The target is a bacterial ACT domain-containing protein.

Target sequence: MYSPDIAHAKSRRLLTLELLVGPLAICRLPSDAAIPTWASGGPLLAIVRTKGELSITCAEELMPPTLDASRDWRALALRGPFDHGLVGVLLEVAEPLARAKVSIMPIATYDTDYVLVRTMQLPLAVATLRAAGHTVLADAPLPGRTSVTSPL

Starting minibinder sequence: NEEIEELLELFKAFAGQLPGATVRFDPATLDVSLKREFPPDASEEEKRESREMMERFLAVLNELLRAQ

Predicted structure:
């Protein structure tokens, strides 16, 4: 896996990423749609309206199951804040994931970026980012359970 | 090796959707292997994609083991 690329990446910015709790879903609504009331809560809510669409990312459990949506995403939050003039912060995450063929959906906020990956690819994503030298905090509780011994 | 064990548990929880997935880690030799069985109705495309993802995951795990 990519050892030559890692060797060429000496002096690269190393980041800390945190796995957010629970799966997210992304849906597309008409650009002139009202923002639904279910688009609330959870560890991440992103609402982007353009002339072409109203895009909503939120906790999958809040999104109606009948909507045509891209489901089974997990979010890795880059630990910020980052100065807006910094160059290549997202690139340090996106490049190793792309080389590992992990599909991503980035979401930028004022303070930082969130990198969404498919749930099925989450172990590969975490392993890949750690191999690139990043710290990834992935101690989320197991799905569907609450436990006094979790989380770490 | 705690990191490797965490990643293997994460794989079982999130990526190991196939019945009979078996993870073997030998701490003495630092060998990691994954074995899988597919449901009877899995498409050839689904099987290929799962195998490729598992191969990439194993390659990264071995990279991490060598770096430690």
């Amino acid at each position: 896996m990519y050892s030559p690329d890692i060797a060429h990446a000496k002096s690269r910015r190393l980041l800390t990423l945190e796995l957010l709790v629970g799966p997210l879903a992304i849906c597309r609504l008409p650009s002139d749609a009202a923002i639904p009331t279910w688009a609330s809560g959870g560890p991440l809510l992103a609402i982007v309206r353009t002339k072409g669409e109203l895009s909503i990312t939120c906790a999958e459990e809040l999104m109606p199951p009948t909507l045509d949506a891209s489901r089974d995403w997990r979010a890795l939050a880059l630990r910020g804040p980052f100065d807006h003039g910094l160059v290549g912060v997202l690139l340090e995450v996106a490049e190793p994931l792309a080389r590992a063929k992990v599909s991503i959906m980035p979401i930028a906020t004022y303070d930082t970026d969130y990198v969404l990956v498919r749930t099925m690819q989450l172990p590969l994503a975490v392993a890949t980012l750690r191999a690139a030298g990043h710290t990834v905090l992935a101690d989320a509780p197991l799905p569907g359970r609450t436990s006094v011994t979790s989380p770490l | 090796n705690e990191e490797i064990e965490e990643l293997l548990e994460l794989f079982k929880a999130f990526a190991g959707q196939l019945p009979g997935a078996t993870v073997r880690f030998d701490p003495a030799t630092l060998d990691v292997s994954l074995k899988r069985e597919f449901p009877p109705d899995a498409s050839e495309e689904e099987k290929r994609e799962s195998r490729e993802m598992m191969e990439r995951f194993l390659a990264v795990l071995n990279e991490l083991l060598r770096a430690q």

All structures and binding changes described here are computed predictions, not measurements.

What happens when the starting binder, the first template, receives F11->A, Q17->M, R56->L and V60->I? Its F11 rests on target P123, R56 on target K101 and L124, and V60 on target A127, while Q17 has no steady partner. The variant comes out far behind in the prediction and is dropped. It cannot be placed reliably on the target. Losing the F11 ring may leave a hollow, but the edits cannot be judged separately.

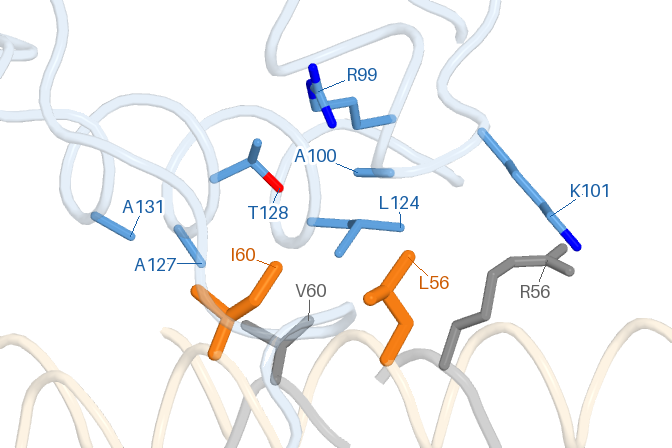
R56->L and V60->I near target K101, L124 and A127, with old side chains gray, new ones orange and target residues blue. Dashes in these pictures mark polar contacts in a single prediction; some don't hold up in repeat predictions, and the text doesn't count them.

What does A59->E do in the binder's second helix, where the alanine makes no lasting target contact? Predicted binding is about the same, so the template stays. The glutamate finds no partner either, which probably explains the indifference, although binder M53 loses contact with target M120.

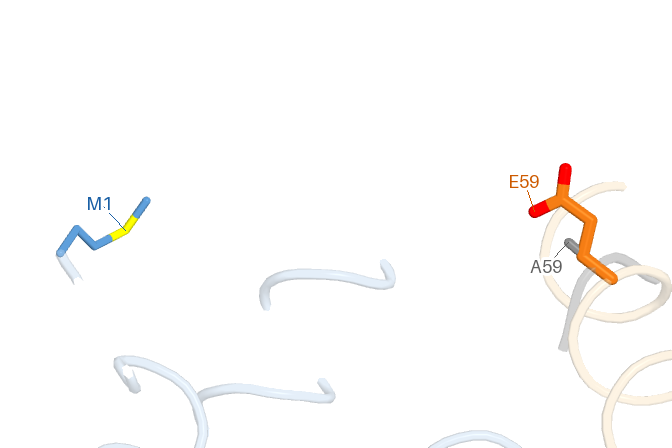
A59->E, with target M1.

How does F14->Y fare, given that this first-helix ring lies against target R74, T119, L122 and P123? The variant is predicted to bind more tightly and becomes the template. Tyrosine keeps those contacts and adds a hydrogen bond to target R74, while binder M53 leaves target M120. The likely advantage is a hydroxyl that serves a polar neighbor without sacrificing the ring's packing.

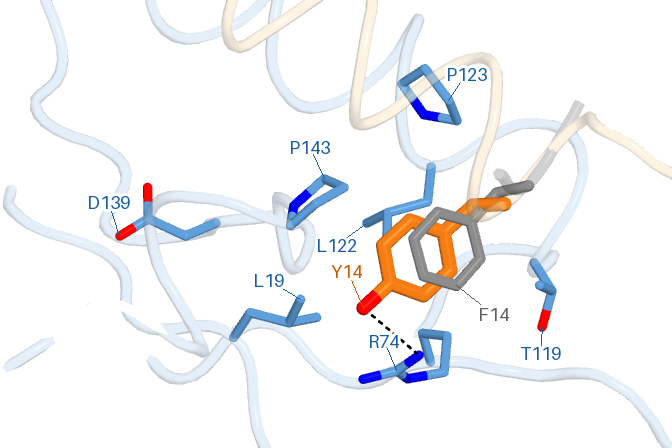
F14->Y among target R74, T119, L122 and P123.

What follows from E3->R and L10->V? Binder E3 grazes target R130, and L10 sits against target P123, V126, A138 and D139. The predicted loss is large, and neither edit is kept. No dependable binding arrangement emerges. Valine may be too short to fill the leucine's place, and arginine may repel target R130, but either edit could be responsible.

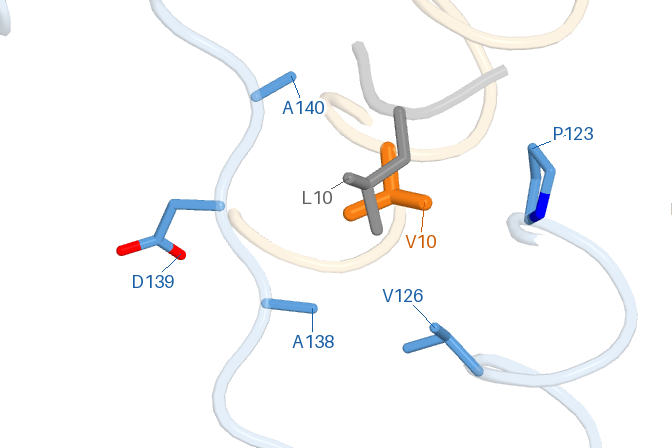
L10->V laid onto the template's pose, near target P123, V126, A138 and D139.

What is the effect of L64->A alone, where the second-helix leucine leans on target A131? This variant is predicted to bind far more weakly, so the leucine stays. The model cannot settle on a placement. In this template, the larger side chain may support the edge of the interface or the binder's own fold.

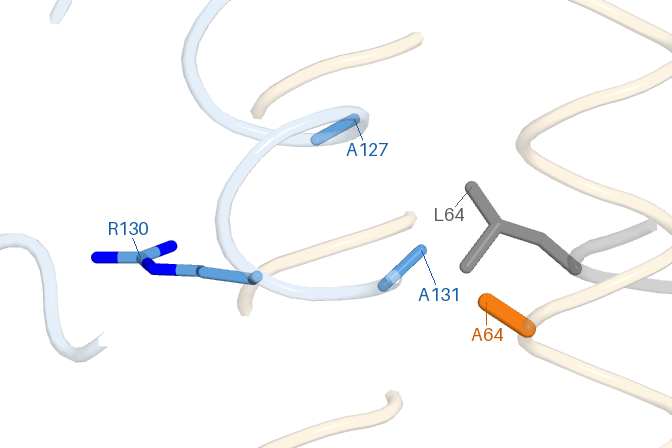
L64->A near target A127, R130 and A131.

How do M53->N and N62->R compare with the template, in which M53 touches target L124 and N62 has no stable partner? The pair comes out ahead in the prediction and is carried forward. Binder N53 forms a hydrogen bond to the backbone of target M120, while R62 remains unengaged. A short amide suits an exposed backbone group, making N53 the likelier contributor, though it is not tested alone.

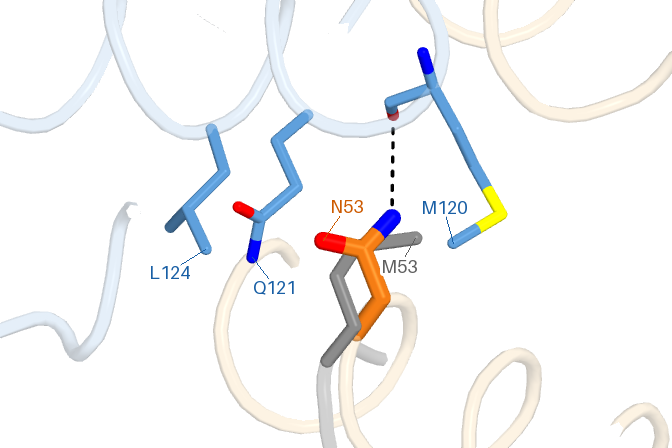
M53->N beside target M120, Q121 and L124.

What comes of E5->R, E6->D, E9->V and L64->H together? Binder E6 forms a salt bridge with target R130 while lying near the like-charged target D139. E5 brushes target T149, E9 brushes target R145 and S150, and L64 meets target A131. The result is a predicted loss, and the template stands. D6 only grazes target R130, H64 grazes target R130 and A131, V9 grazes target A140, and R5 has no steady contact. Binder L10 gains target A138. Aspartate is plausibly too short to hold the salt bridge, though the other edits may share the cost.

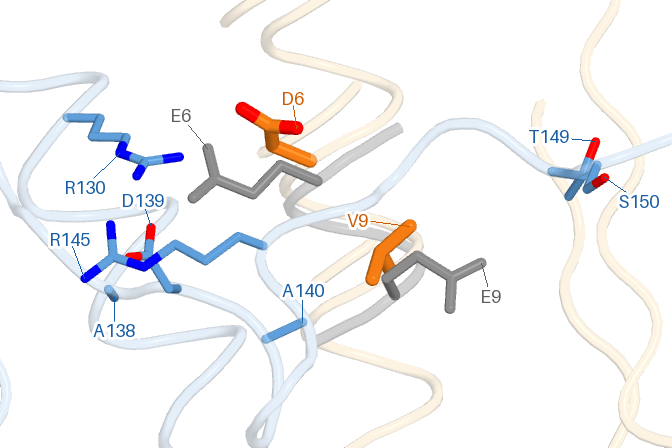
E9->V and E6->D near target R130, D139, A140 and R145.

What about V23->Y and E63->L, where the strand residue V23 lies on target L152 and E63 holds no regular contact? The variant is inferior by the score and is set aside. Y23 has no steady partner, L63 just reaches target A131, and the binder shifts. Its L10 gains target A127, and Q17 meets target M120 and hydrogen-bonds to the target T119 backbone. However, E6 loses its salt bridge to target R130, and L7 leaves target V126 and A127. The new contacts apparently do not repay those losses.

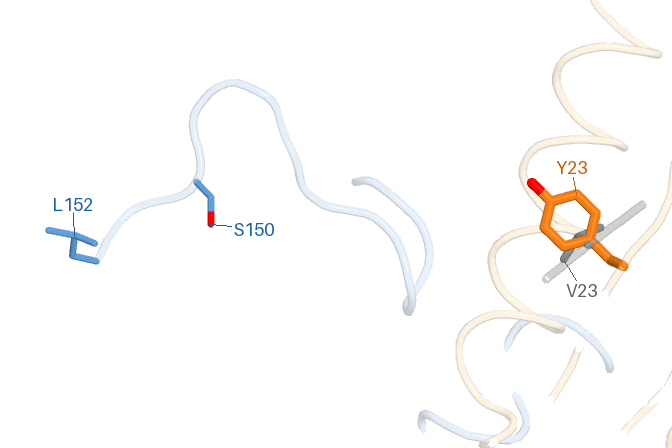
V23->Y beside target S150 and L152.

How does the binder respond to V23->F, F25->M, F57->M and E63->Q? Its V23 and, lightly, F25 touch target L152, F57 covers target P123 and A127, and E63 is unengaged. The variant falls far behind in the prediction and is discarded. With no trustworthy complex to inspect, one possibility is that flexible methionine cannot replace the broad F57 ring. The strand edits could also disturb the fold.

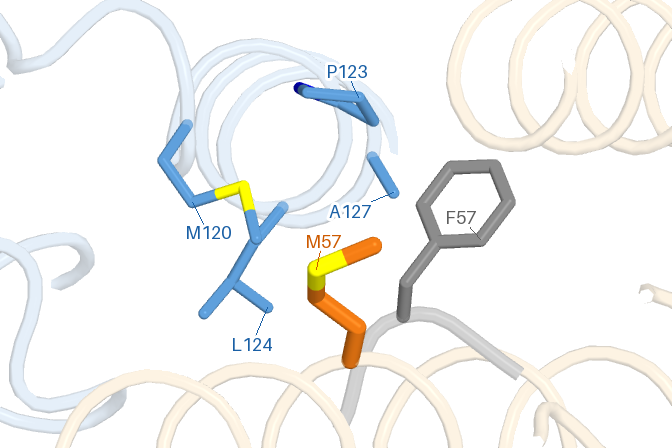
F57->M near target M120, P123, L124 and A127.

Does T22->S matter, at a strand position without a steady target contact? The prediction is essentially level, and the template keeps threonine. Serine makes no lasting contact either, so the missing methyl group seems to have little bearing on the interface.

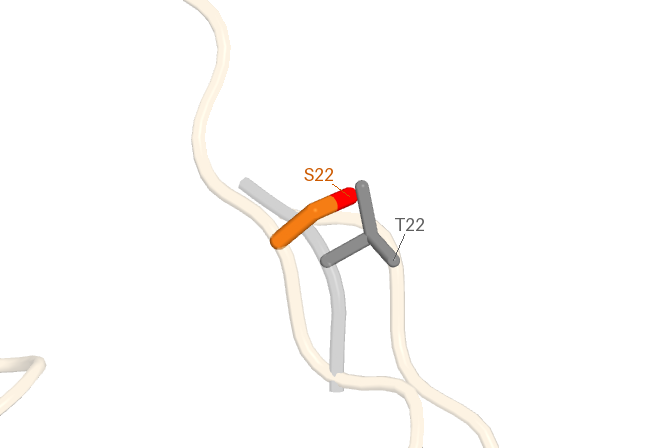
T22->S, with no target residue close enough to draw.

What do T29->R in a loop and L30->K in the adjoining strand bring, when neither original residue engages the target? They bring a predicted gain, and both enter the template. Neither new side chain engages the target, so the contacts do not explain the result.

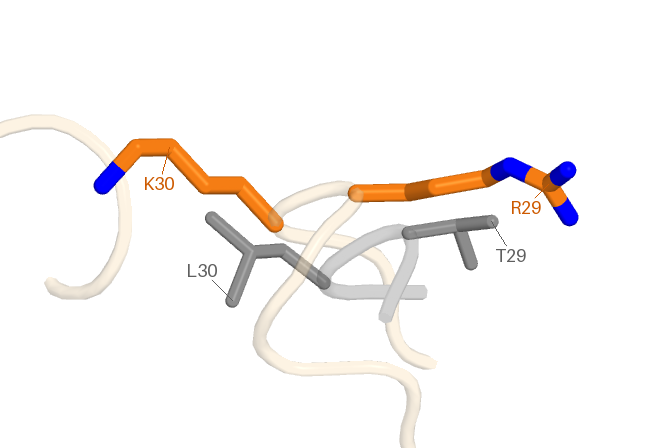
T29->R and L30->K, with no target residue in drawing range.

Where do G20->S, R36->Q, P39->S and E46->F leave the design? None of the original residues has a consistent target partner. The variant is superior by the score and takes over as the template. Only F46 reaches the target, skimming M120. So faint a contact hardly accounts for the gain, and effects within the binder may contribute.

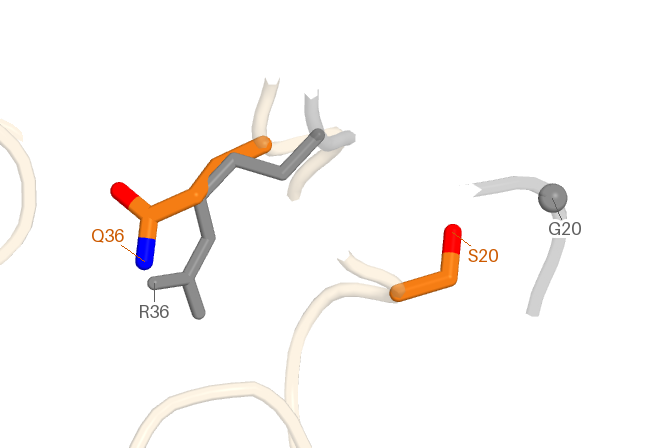
G20->S and R36->Q, with the old binder laid onto the new pose and no target residue near enough to draw.

What results from Q17->K and S50->T, where the loop residue Q17 brushes target T146 and V148, and S50 brushes target M120? Binding is predicted to be weaker, so both edits are dropped. K17 has no steady contact, T50 still only grazes target M120, and binder A15 loses its packing against that methionine. This indirect loss may be the cause, though it cannot be assigned to either edit.

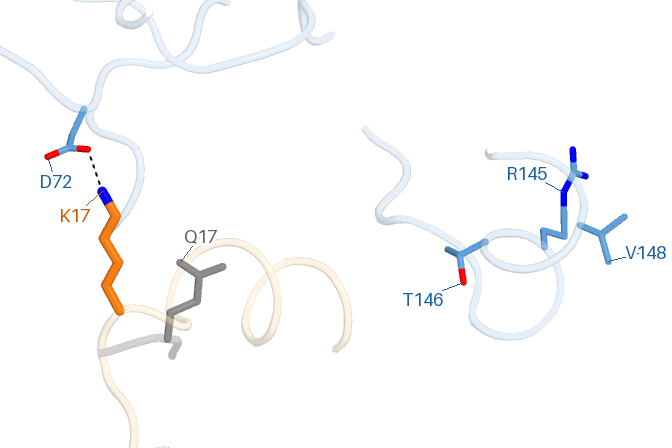
Q17->K near target D72, R145, T146 and V148.

How do F46->W and N53->S play out around target M120, which F46 skims and whose backbone N53 hydrogen-bonds? The variant comes out behind in the prediction, leaving the template unchanged. W46 settles against target M120 and binder L10 gains target A138, but S53 merely brushes target M120, Q121 and L124. Serine seems too short for the backbone bond, and the extra packing apparently does not compensate.

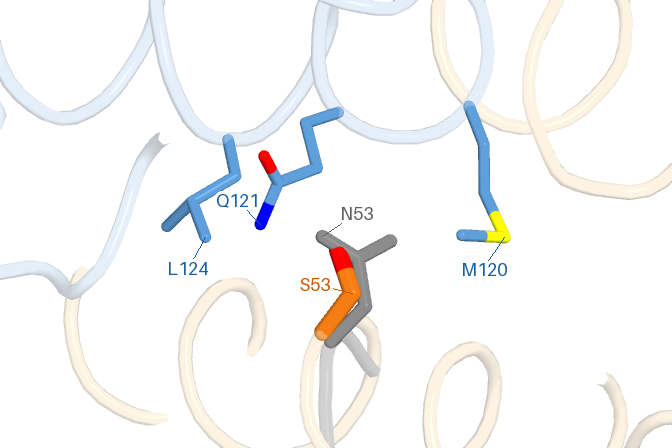
N53->S beside target M120, Q121 and L124.

What happens with E9->R, L18->N, L61->V and L64->A? Binder E9 grazes target A140 and L64 rests on target A131, while L18 and L61 have no steady partners. The variant is predicted to bind more tightly, and all four edits are kept. None of the new residues holds a target contact, so the contacts leave the gain unexplained. L64->A alone caused a large predicted loss earlier, which suggests that its effect depends on the surrounding sequence.

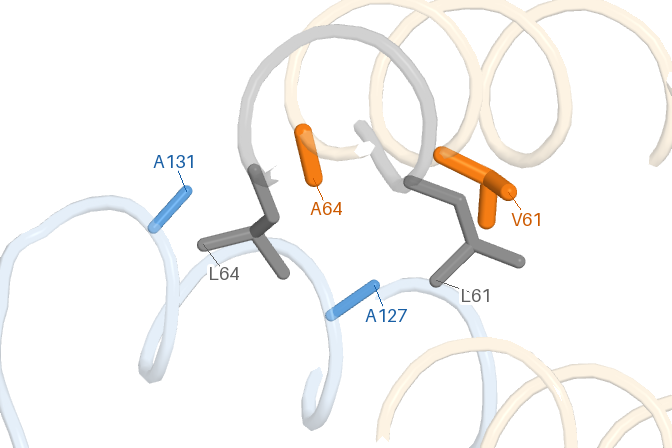
L64->A and L61->V, with target A127 and A131.

What is the effect of E3->L, L7->I, R9->Q and Q17->M? Binder E3 lightly touches target R130, L7 lies across target V126 and A127, and R9 and Q17 are unengaged. A large predicted loss follows, and the template is retained. The variant has no reliable placement. Isoleucine branches closer to the backbone than leucine and may fit poorly at position 7, but that edit is not isolated.

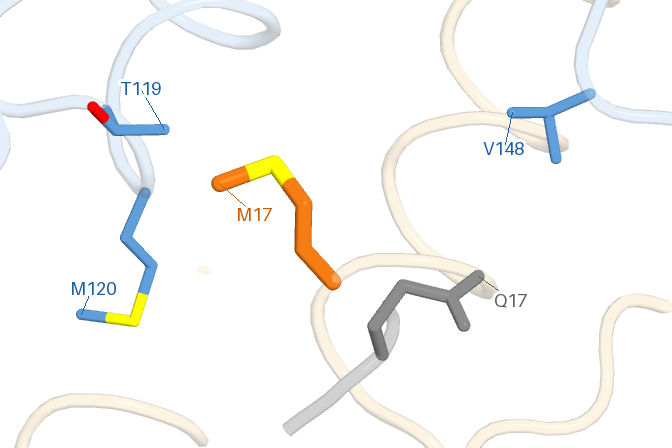
Q17->M laid onto the template's pose, near target T119, M120 and V148.

How do L10->Q and F57->L fare, when L10 meets target P123 and V126, and F57 meets target P123, L124 and A127? The variant is far inferior by the score and is not adopted. No convincing complex is predicted. A polar amide at one position and a smaller side chain at the other plausibly weaken the hold on the same hydrophobic patch.

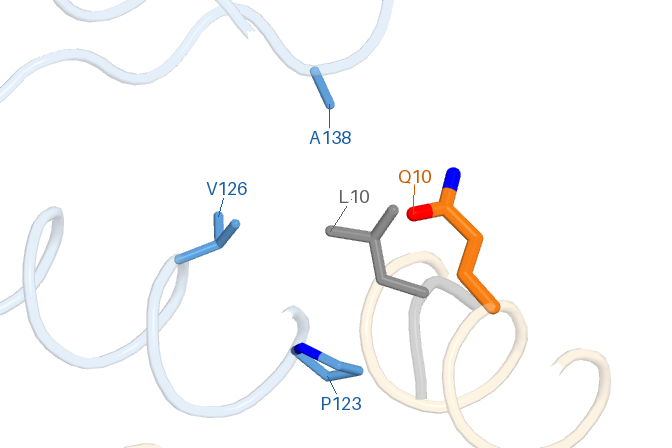
L10->Q near target P123, V126 and A138.

The best design is the template that took up E9->R, L18->N, L61->V and L64->A, and it comes out far ahead of the starting binder in the prediction. It also carries F14->Y, G20->S, T29->R, L30->K, R36->Q, P39->S, E46->F, M53->N and N62->R.

Final sequence: NEEIEELLRLFKAYAGQNPSATVRFDPARKDVSLKQEFSPDASEEFKRESRENMERFLAVVREALRAQ

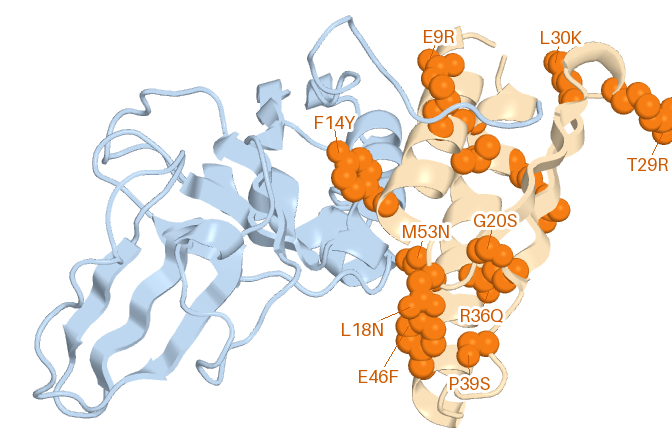
The final complex, with the target pale blue, the binder pale orange and side chains that differ from the start as orange spheres.

The predictions favor a binder that covers target P123, L124, V126 and A127 with hydrophobic side chains, here leucines at 7 and 10, phenylalanines at 11 and 57, and valine at 60. Beside them, binder A15 meets target M120, and R56 lies along target K101 and L124. Tyrosine is preferred to phenylalanine at 14, although its hydrogen bond to target R74 does not persist in the final model. Polar residues appear to need sufficient reach: asparagine at 53 for the target M120 backbone, and glutamate at 6 for target R130.

The predictions argue against shortening those polar side chains, or making the central hydrophobic ones smaller, differently branched or polar, though this evidence comes from combined edits. Binder position 64 depends on context, and positions away from the target can matter in ways the contacts do not reveal.